The target is a DUF3775 domain-containing protein from Pseudomonadota.

Target sequence: MAAVTHVCTIEHVAKMLDEDLEMLEAIAENDDNLSYGAIISIYTGSEEGITALTNDGIGELKDMLHDARRSPDAWHSFLKDFVADPDIIARVKENGPR

Starting binder sequence: DDNTLIIYDADGKEIARAEAKSPIPLPALVEANDGAKYLIQDIKPDQKLKVRLDKKTGYFYFTYDDKTIYKIDPDGNEEIIKEN

Backbone model:
């Protein structure tokens, strides 16, 4: 049986999961948040790469977000610890709890 | 033994794929459906990867730490061109 690795740009992942793109980008920047091998960089010609996730990374992210949303206290702690950037946190909170 | 890597754009459309008889090692060059070449890397988020494409030659140059500079040609051959 052939093994298939799906590599989805983080923009696609944000649409797939109905999540804030900049929030996901902040989560992906910290090496403690996702397992090694979850993140792929794609370079198309500019110095800035496109951040992408493997199918395993997407699953890990989904589980993380599901767990964080189990209560308002968990969600606030998650945003503080995993996103940290107050401008992103403020925008995510303006869009309402999920 | 067959291994496939598929890349999807922001709209979820397949834009590139690579197929091999064995696991595809990274870094890898993958040809997009429009003929462009993409350099694909598995990096930790805390690594400072810098990448440049020389559009005249098709060579990618990359470094993880500003010390060691790697070059990969359009056929996927990698070499080190600088060490600090």
């Amino acid at each position: 049986m052939a093994a298939v690795t799906h590599v989805c740009t983080i923009e696609h992942v944000a649409k797939m999961l109905d999540e804030d793109l900049e929030m996901l980008e902040a989560i992906a920047e910290n090496d403690d948040n996702l397992s090694y091998g979850a993140i792929i960089s794609i370079y198309t010609g500019s110095e800035e790469g496109i951040t992408a996730l493997t199918n395993d990374g997407i699953g890990e992210l989904k589980d993380m977000l599901h767990d964080a949303r189990r209560s308002p206290d968990a969600w606030h702690s998650f945003l503080k610890d995993f996103v940290a950037d107050p401008d992103i946190i403020a925008r995510v909170k303006e869009n309402g709890p999920r | 033994d067959d291994n496939t890597l598929i890349i999807y754009d922001a709209d979820g459309k397949e834009i590139a794929r690579a197929e091999a008889k064995s696991p595809i090692p990274l870094p890898a060059l993958v040809e997009a459906n429009d003929g462009a070449k993409y350099l694909i890397q598995d990096i930790k988020p805390d690594q400072k990867l810098k990448v440049r494409l020389d559009k005249k030659t098709g060579y990618f140059y990359f470094t993880y730490d500003d010390k060691t500079i790697y070059k990969i040609d359009p056929d996927g051959n990698e070499e080190i061109i600088k060490e600090n």

All structures here are computed models, so every effect on binding is a prediction rather than a measurement.

The first mutant of the binder is Asn3His/Gln41Met. Asn3 grazes target Ala3, and Gln41 pairs backbones with target Ser41. The change is predicted to improve binding, and this mutant becomes the reference. His3 adds little contact, while Met41 keeps the pairing and lies against target Tyr43, a plausible gain for a flexible, nonpolar side chain.

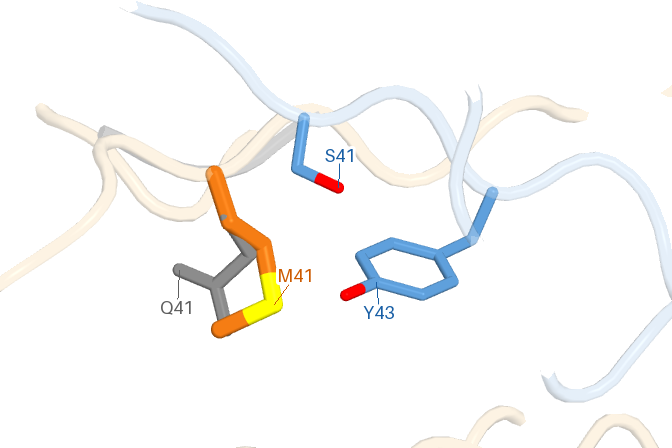
Gln41Met beside target Ser41 and Tyr43, with the old side chain gray, the new one orange and target residues blue. Each close-up shows one of several predicted models, with close polar atoms joined by dashes; the description keeps to bonds found in a majority of the models.

In Leu5Arg/Asp9Pro/Gly12Arg, Leu5 starts against target Val7, while loop residues Asp9 and Gly12 brush target His12, and Asp9 also Thr9. Predicted affinity is far lower. The binder docks differently, and none of the new residues holds a contact. Arginine may suit the nonpolar Val7 poorly, though the loop mutations could also contribute.

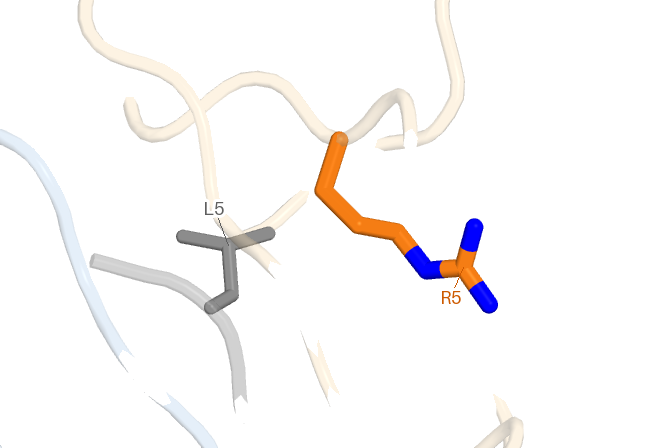
Leu5Arg, with the old binder superimposed on the new pose and no target residue near enough to draw.

Leu26His/Leu53Met replaces a loop leucine that skims target Ile40 and a strand leucine resting on target Gly45. It is expected to reduce affinity sharply. Met53 still meets Gly45, His26 has no stable partner, and binder Asp1 loses its hydrogen bond to target Met1. These small shifts hardly explain the drop.

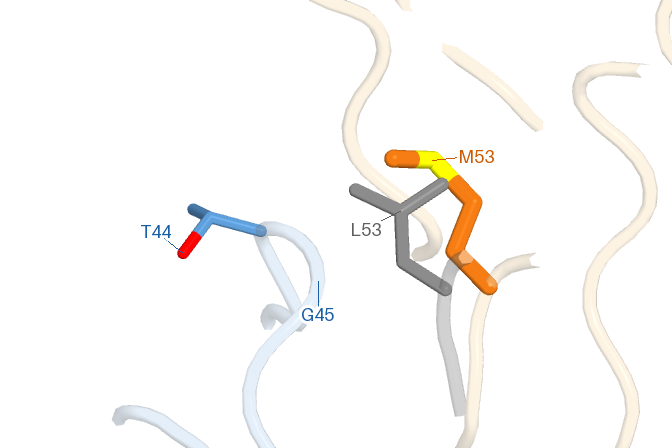
Leu53Met near target Thr44 and Gly45.

Next comes Ile7Gly/Ala10Asp/Leu39Tyr/Leu49Pro. Ile7 lightly touches target Val7 and Ile42, and Ala10 contacts target Thr9 and Glu11. Leu39 pairs backbones with target Tyr43, which Leu49 also touches. The mutant is predicted to destabilize the complex severely. The pose changes and all four positions lose contact. Glycine may weaken the first strand, but no single cause can be isolated.

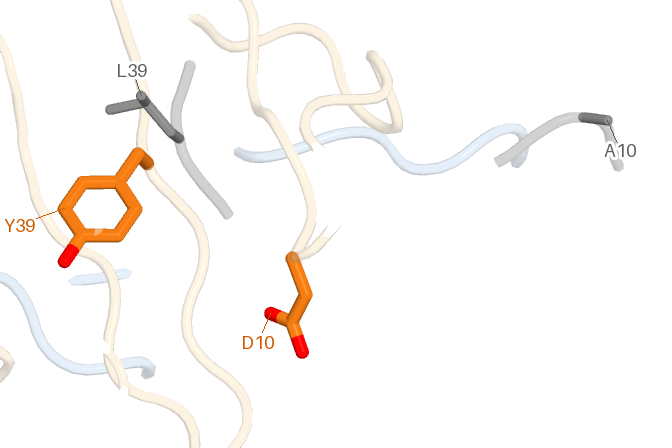
Ala10Asp and Leu39Tyr, with the old binder overlaid on the new pose and no target residue within drawing range.

Ile6Val/Ile40Gln alters two strand residues. Ile6 sits against target Val4 and pairs backbones with Thr5 and Val7, while Ile40 rests on target Ile42. The result is far inferior by the score, with no reliable binding pose. Shrinking one nonpolar side chain and making another polar may weaken both contacting strands at once.

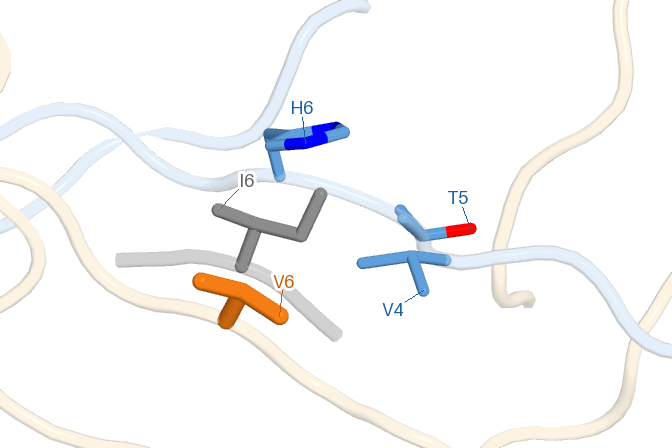
Ile6Val with target Val4, Thr5 and His6.

In Tyr8Phe/Leu26Tyr/Leu49Asn, the original Tyr8 hydrogen-bonds to target His6, lies against His6 and Cys8, and pairs backbones with Val7 and Thr9. Leu26 skims target Ile40, and Leu49 touches target Tyr43. Predicted affinity is much lower, and again no trustworthy pose emerges. Losing the tyrosine hydroxyl may matter, although Leu26 has now been replaced in two steep declines.

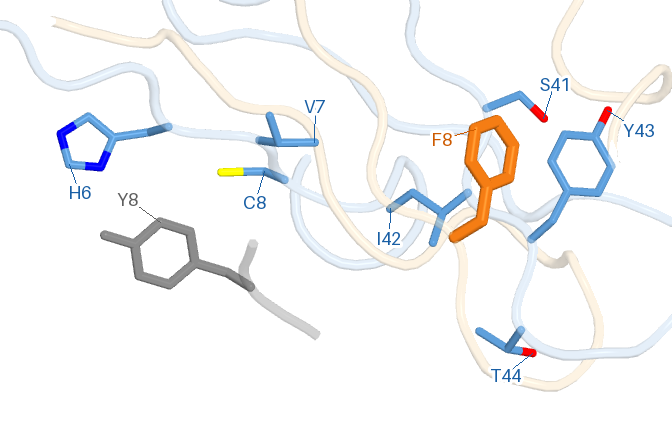
Tyr8Phe, overlaid on the earlier pose, among target residues including His6, Val7 and Cys8.

Asp1Asn/Met41Gly/Lys44His/Leu53Asp changes residues that contact target Met1, Ser41 and Tyr43, Tyr36, and Gly45, respectively. It is predicted to impair binding. Asn1 makes no lasting contact, His44 trades a hydrogen bond for packing on Tyr36, and Asp53 shifts to hydrogen-bond with Tyr43. Gly41 keeps its backbone pairing but no longer covers Tyr43, consistent with a useful role for methionine.

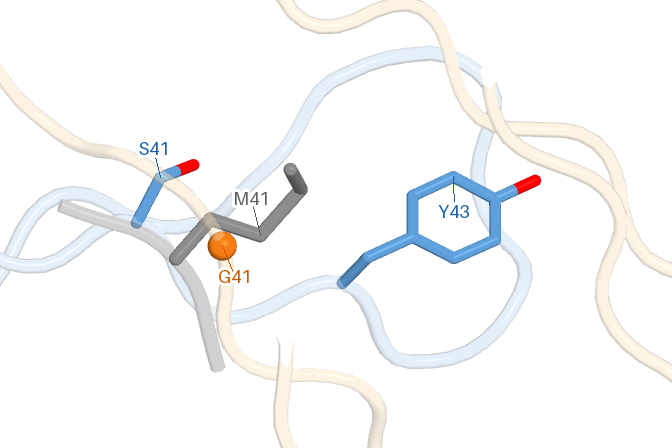
Met41Gly beside target Ser41 and Tyr43.

Tyr8Phe/Ala10Asp/Leu39Met/Asp42Arg revisits the binder's contacts with target His6, Glu11 and Tyr43 at its first three positions, and replaces Asp42, which hydrogen-bonds to target Tyr36. It is expected to reduce affinity. Met39 keeps its pairing and Arg42 meets target Tyr36 and Gly37, but Phe8 loses the His6 hydrogen bond. Asp10 gains hydrogen bonds yet puts negative charge beside Glu11, a likely penalty. Backbone pairing with target Ala3 also disappears.

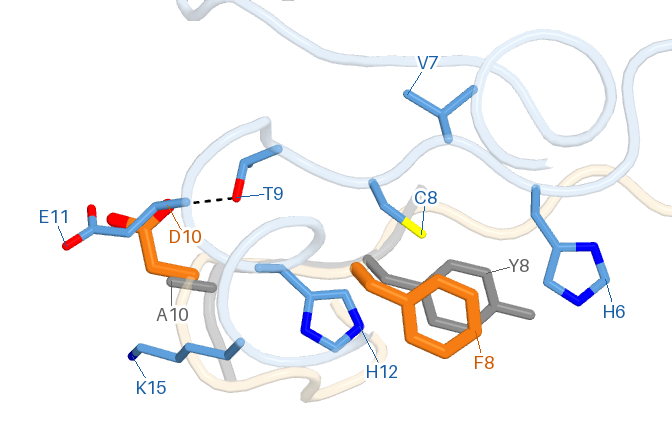
Tyr8Phe and Ala10Asp along target residues including His6, Cys8, Thr9, Glu11 and Lys15.

For Asp2Pro/Leu53Val, the starting contacts are Asp2's backbone pairing with target Ala3 and Leu53's packing on target Gly45. Predicted affinity is essentially unchanged, so the reference stays. Both contacts survive, and Pro2 also touches target Ala2, suggesting some tolerance at these positions.

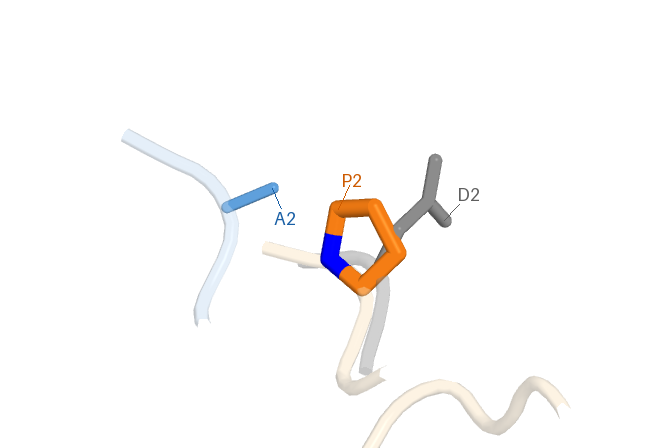
Asp2Pro next to target Ala2.

Asp2Tyr/Thr4Ile changes the first strand, where both residues pair backbones with target Ala3, and Thr4 also pairs with Thr5 and touches Val4. The mutant is about level by the score and is not retained. Ile4 preserves threonine's contacts, while Tyr2 adds pairing with target Met1 and packing on Ala2. Extra contacts evidently need not bring a predicted gain.

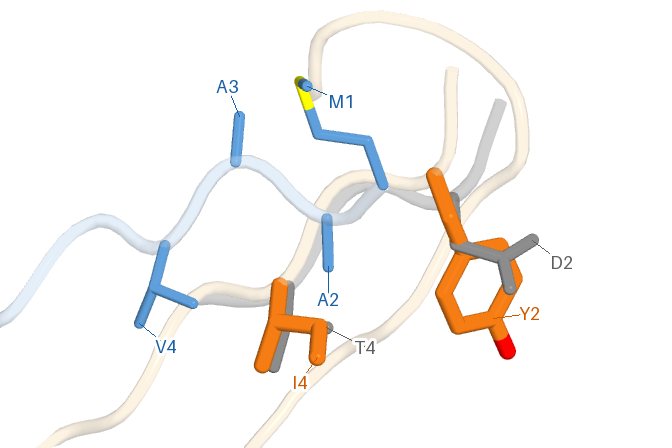
Asp2Tyr and Thr4Ile along target Met1, Ala2, Ala3 and Val4.

Leu39Ile/Asp42Glu/Ile43Val makes conservative substitutions at residues contacting target Tyr43, Tyr36 and Ile39, respectively. It is predicted to impair binding greatly. Ile39 and Glu42 of the binder keep their hydrogen bonds, but Val43 only grazes target Ser41, and contacts with target Met1 and Ala3 are lost. Valine may be too short here, though the size of the loss remains unexplained.

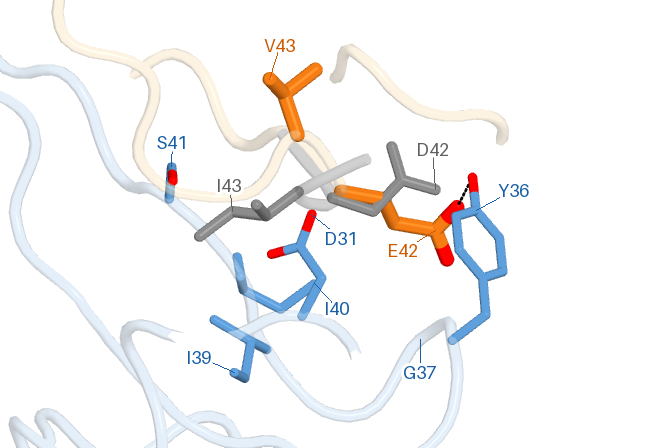
Asp42Glu and Ile43Val near target residues including Tyr36, Ile39 and Ser41.

In Asp1Gln/Tyr38Gln, Asp1 originally hydrogen-bonds to the backbone of target Met1, and Tyr38 lies across target Ile42 and Thr44. Predicted affinity is drastically lower, with no dependable pose. Losing the broad aromatic surface seems the likelier cause, since a terminal residue is usually mobile.

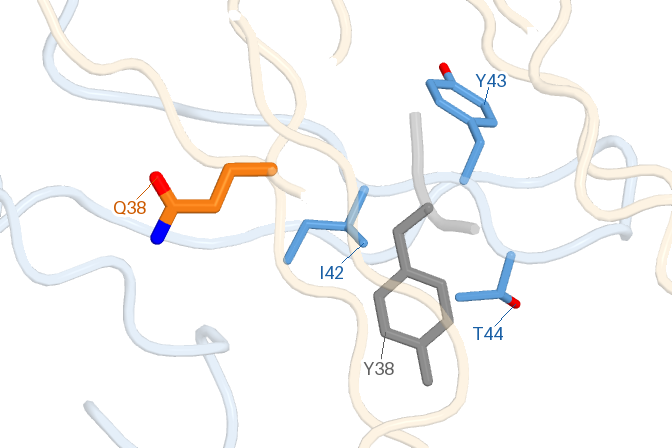
Tyr38Gln, superimposed on the earlier pose, with target Ile42, Tyr43 and Thr44.

Ala10Val/Ile40Leu replaces the alanine contacting target Thr9 and Glu11 and the isoleucine on target Ile42. It is expected to leave affinity about the same, and the reference stands. Val10 reaches target His12 and Lys15, and Leu40 adds target Ile40. Lost hydrogen bonds to target Thr9 and Met1 may offset these additions.

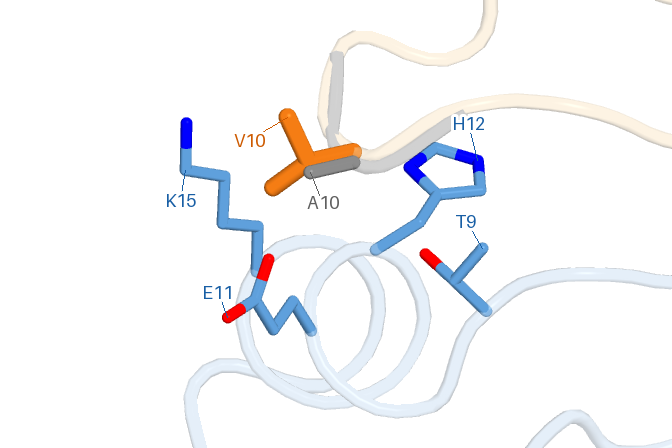
Ala10Val among target Thr9, Glu11, His12 and Lys15.

Asp2Tyr/Thr4Ile/Ile40Val/Asp42Ile repeats the earlier pair along target Ala3 to Thr5, and also replaces Ile40, on target Ile42, and Asp42, bonded to target Tyr36. It is predicted to stabilize the complex and becomes the reference. Tyr2 and Ile4 behave as before, Val40 makes only faint contact, and binder Ile42 lies against target Tyr36 and Gly37. Binder Ile7 now meets target Ile42. Because the first pair alone was neutral, the gain probably involves positions 40 and 42, perhaps through nonpolar packing on Tyr36.

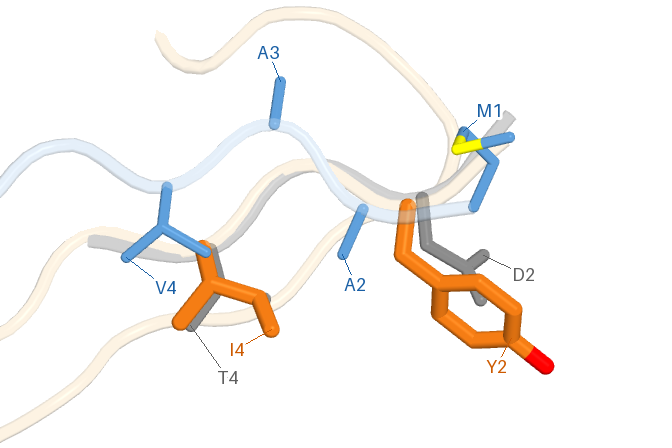
Asp2Tyr and Thr4Ile beside target Met1, Ala2, Ala3 and Val4.

In Gly12Asn/Leu39Tyr, Gly12 initially brushes target His12 and Leu39 pairs backbones with target Tyr43. The mutant is markedly inferior by the score. Both new side chains pack against those same partners, so the contacts do not explain it. Strain within the binder is possible, since loops often rely on glycine's flexibility.

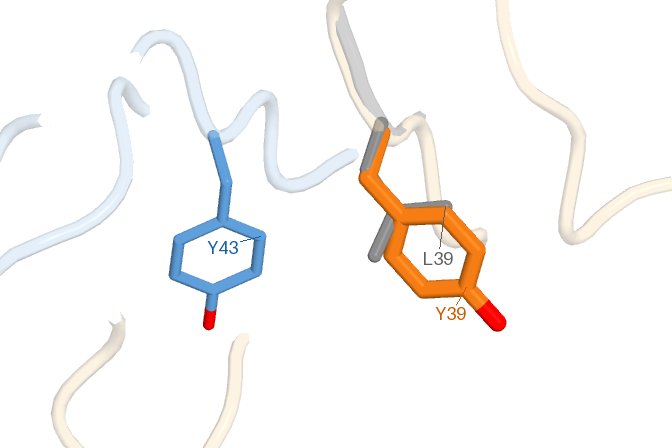
Leu39Tyr next to target Tyr43.

Ile43Lys/Phe60Tyr changes Ile43, which pairs backbones with target Ile39 and touches Ser41, and Phe60, which rests on target Tyr43. It is expected to enhance affinity and takes over as the reference. Lys43 keeps the pairing, lies along target Ile39 and Ile40, forms a salt bridge with Glu29 and hydrogen-bonds to Thr51. Tyr60 hydrogen-bonds to the backbone of target Tyr43. Either may help, and lysine's long nonpolar stem and charged tip seem well matched to this site.

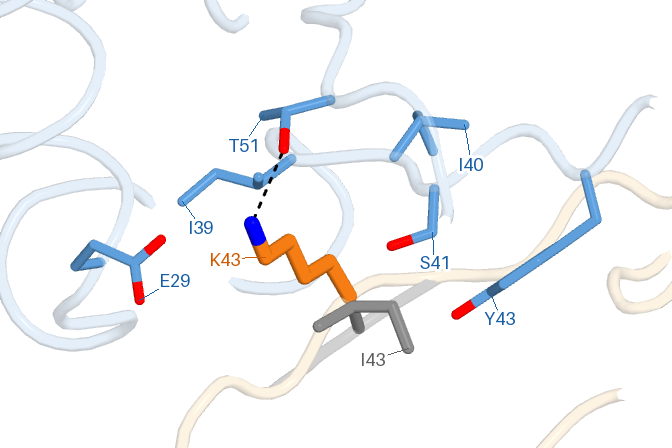
Ile43Lys among target residues including Glu29, Ile39, Ile40 and Thr51.

In Asp1Ser/Ala36Ser/Leu49Pro, Asp1 now only grazes target Met1, Ala36 has no stable partner, and Leu49 touches target Tyr43. Predicted affinity is higher, and all three mutations are kept. The serines add no contacts and Pro49 merely brushes Tyr43, leaving the gain unexplained. Proline's earlier appearance in a much poorer mutant shows how hard it is to judge one mutation within a group.

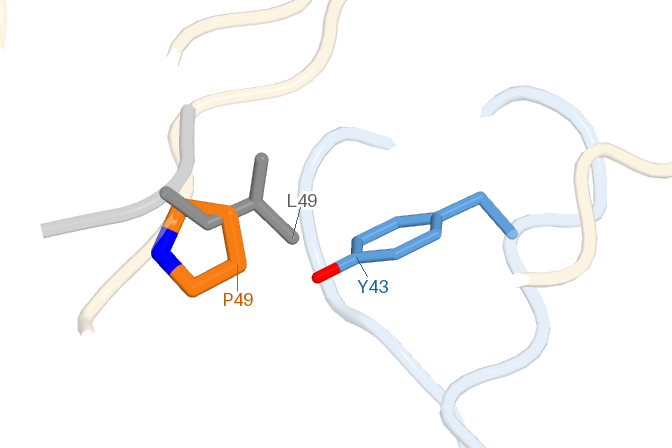
Leu49Pro near target Tyr43.

This last reference is the best design overall, far superior to the start by the score, with a confidently modeled interface.

Final binder sequence: SYHILIIYDADGKEIARAEAKSPIPLPALVEANDGSKYLVMIKKPDQKPKVRLDKKTGYYYFTYDDKTIYKIDPDGNEEIIKEN

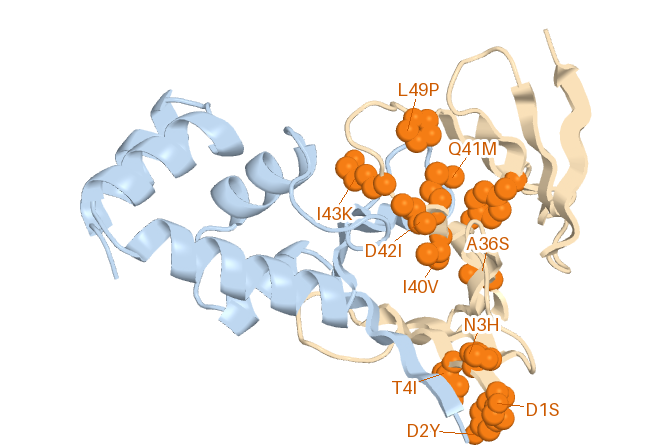
The final complex, with the target pale blue, the binder pale orange and side chains that differ from the start as orange spheres.

The predictions favor a binder that pairs backbones with two stretches of the target. Binder positions 2, 4, 6 and 8 follow target Met1 to Thr9, while positions 39, 41 and 43 follow target Tyr43, Ser41 and Ile39. Nonpolar side chains at binder positions 4 to 7 cover target Val4 and Val7, and Tyr38 covers target Ile42 and Thr44. Binder Met41 and Val51 lie against target Tyr43, and binder Ile42 against target Tyr36. The favored polar contacts are binder Tyr8 to target His6, Asp11 to target Lys15, Lys43 to target Glu29, and Tyr60 to the target Tyr43 backbone.

Although the mutations were tested in groups, the predictions argue against polar replacements at binder positions 5, 38 and 40, negative charge beside target Glu11, and removing the Tyr8 hydroxyl or the Met41 side chain. They also favor leaving binder Gly12, Leu26 and Leu39 alone, even though those side chains add little direct contact.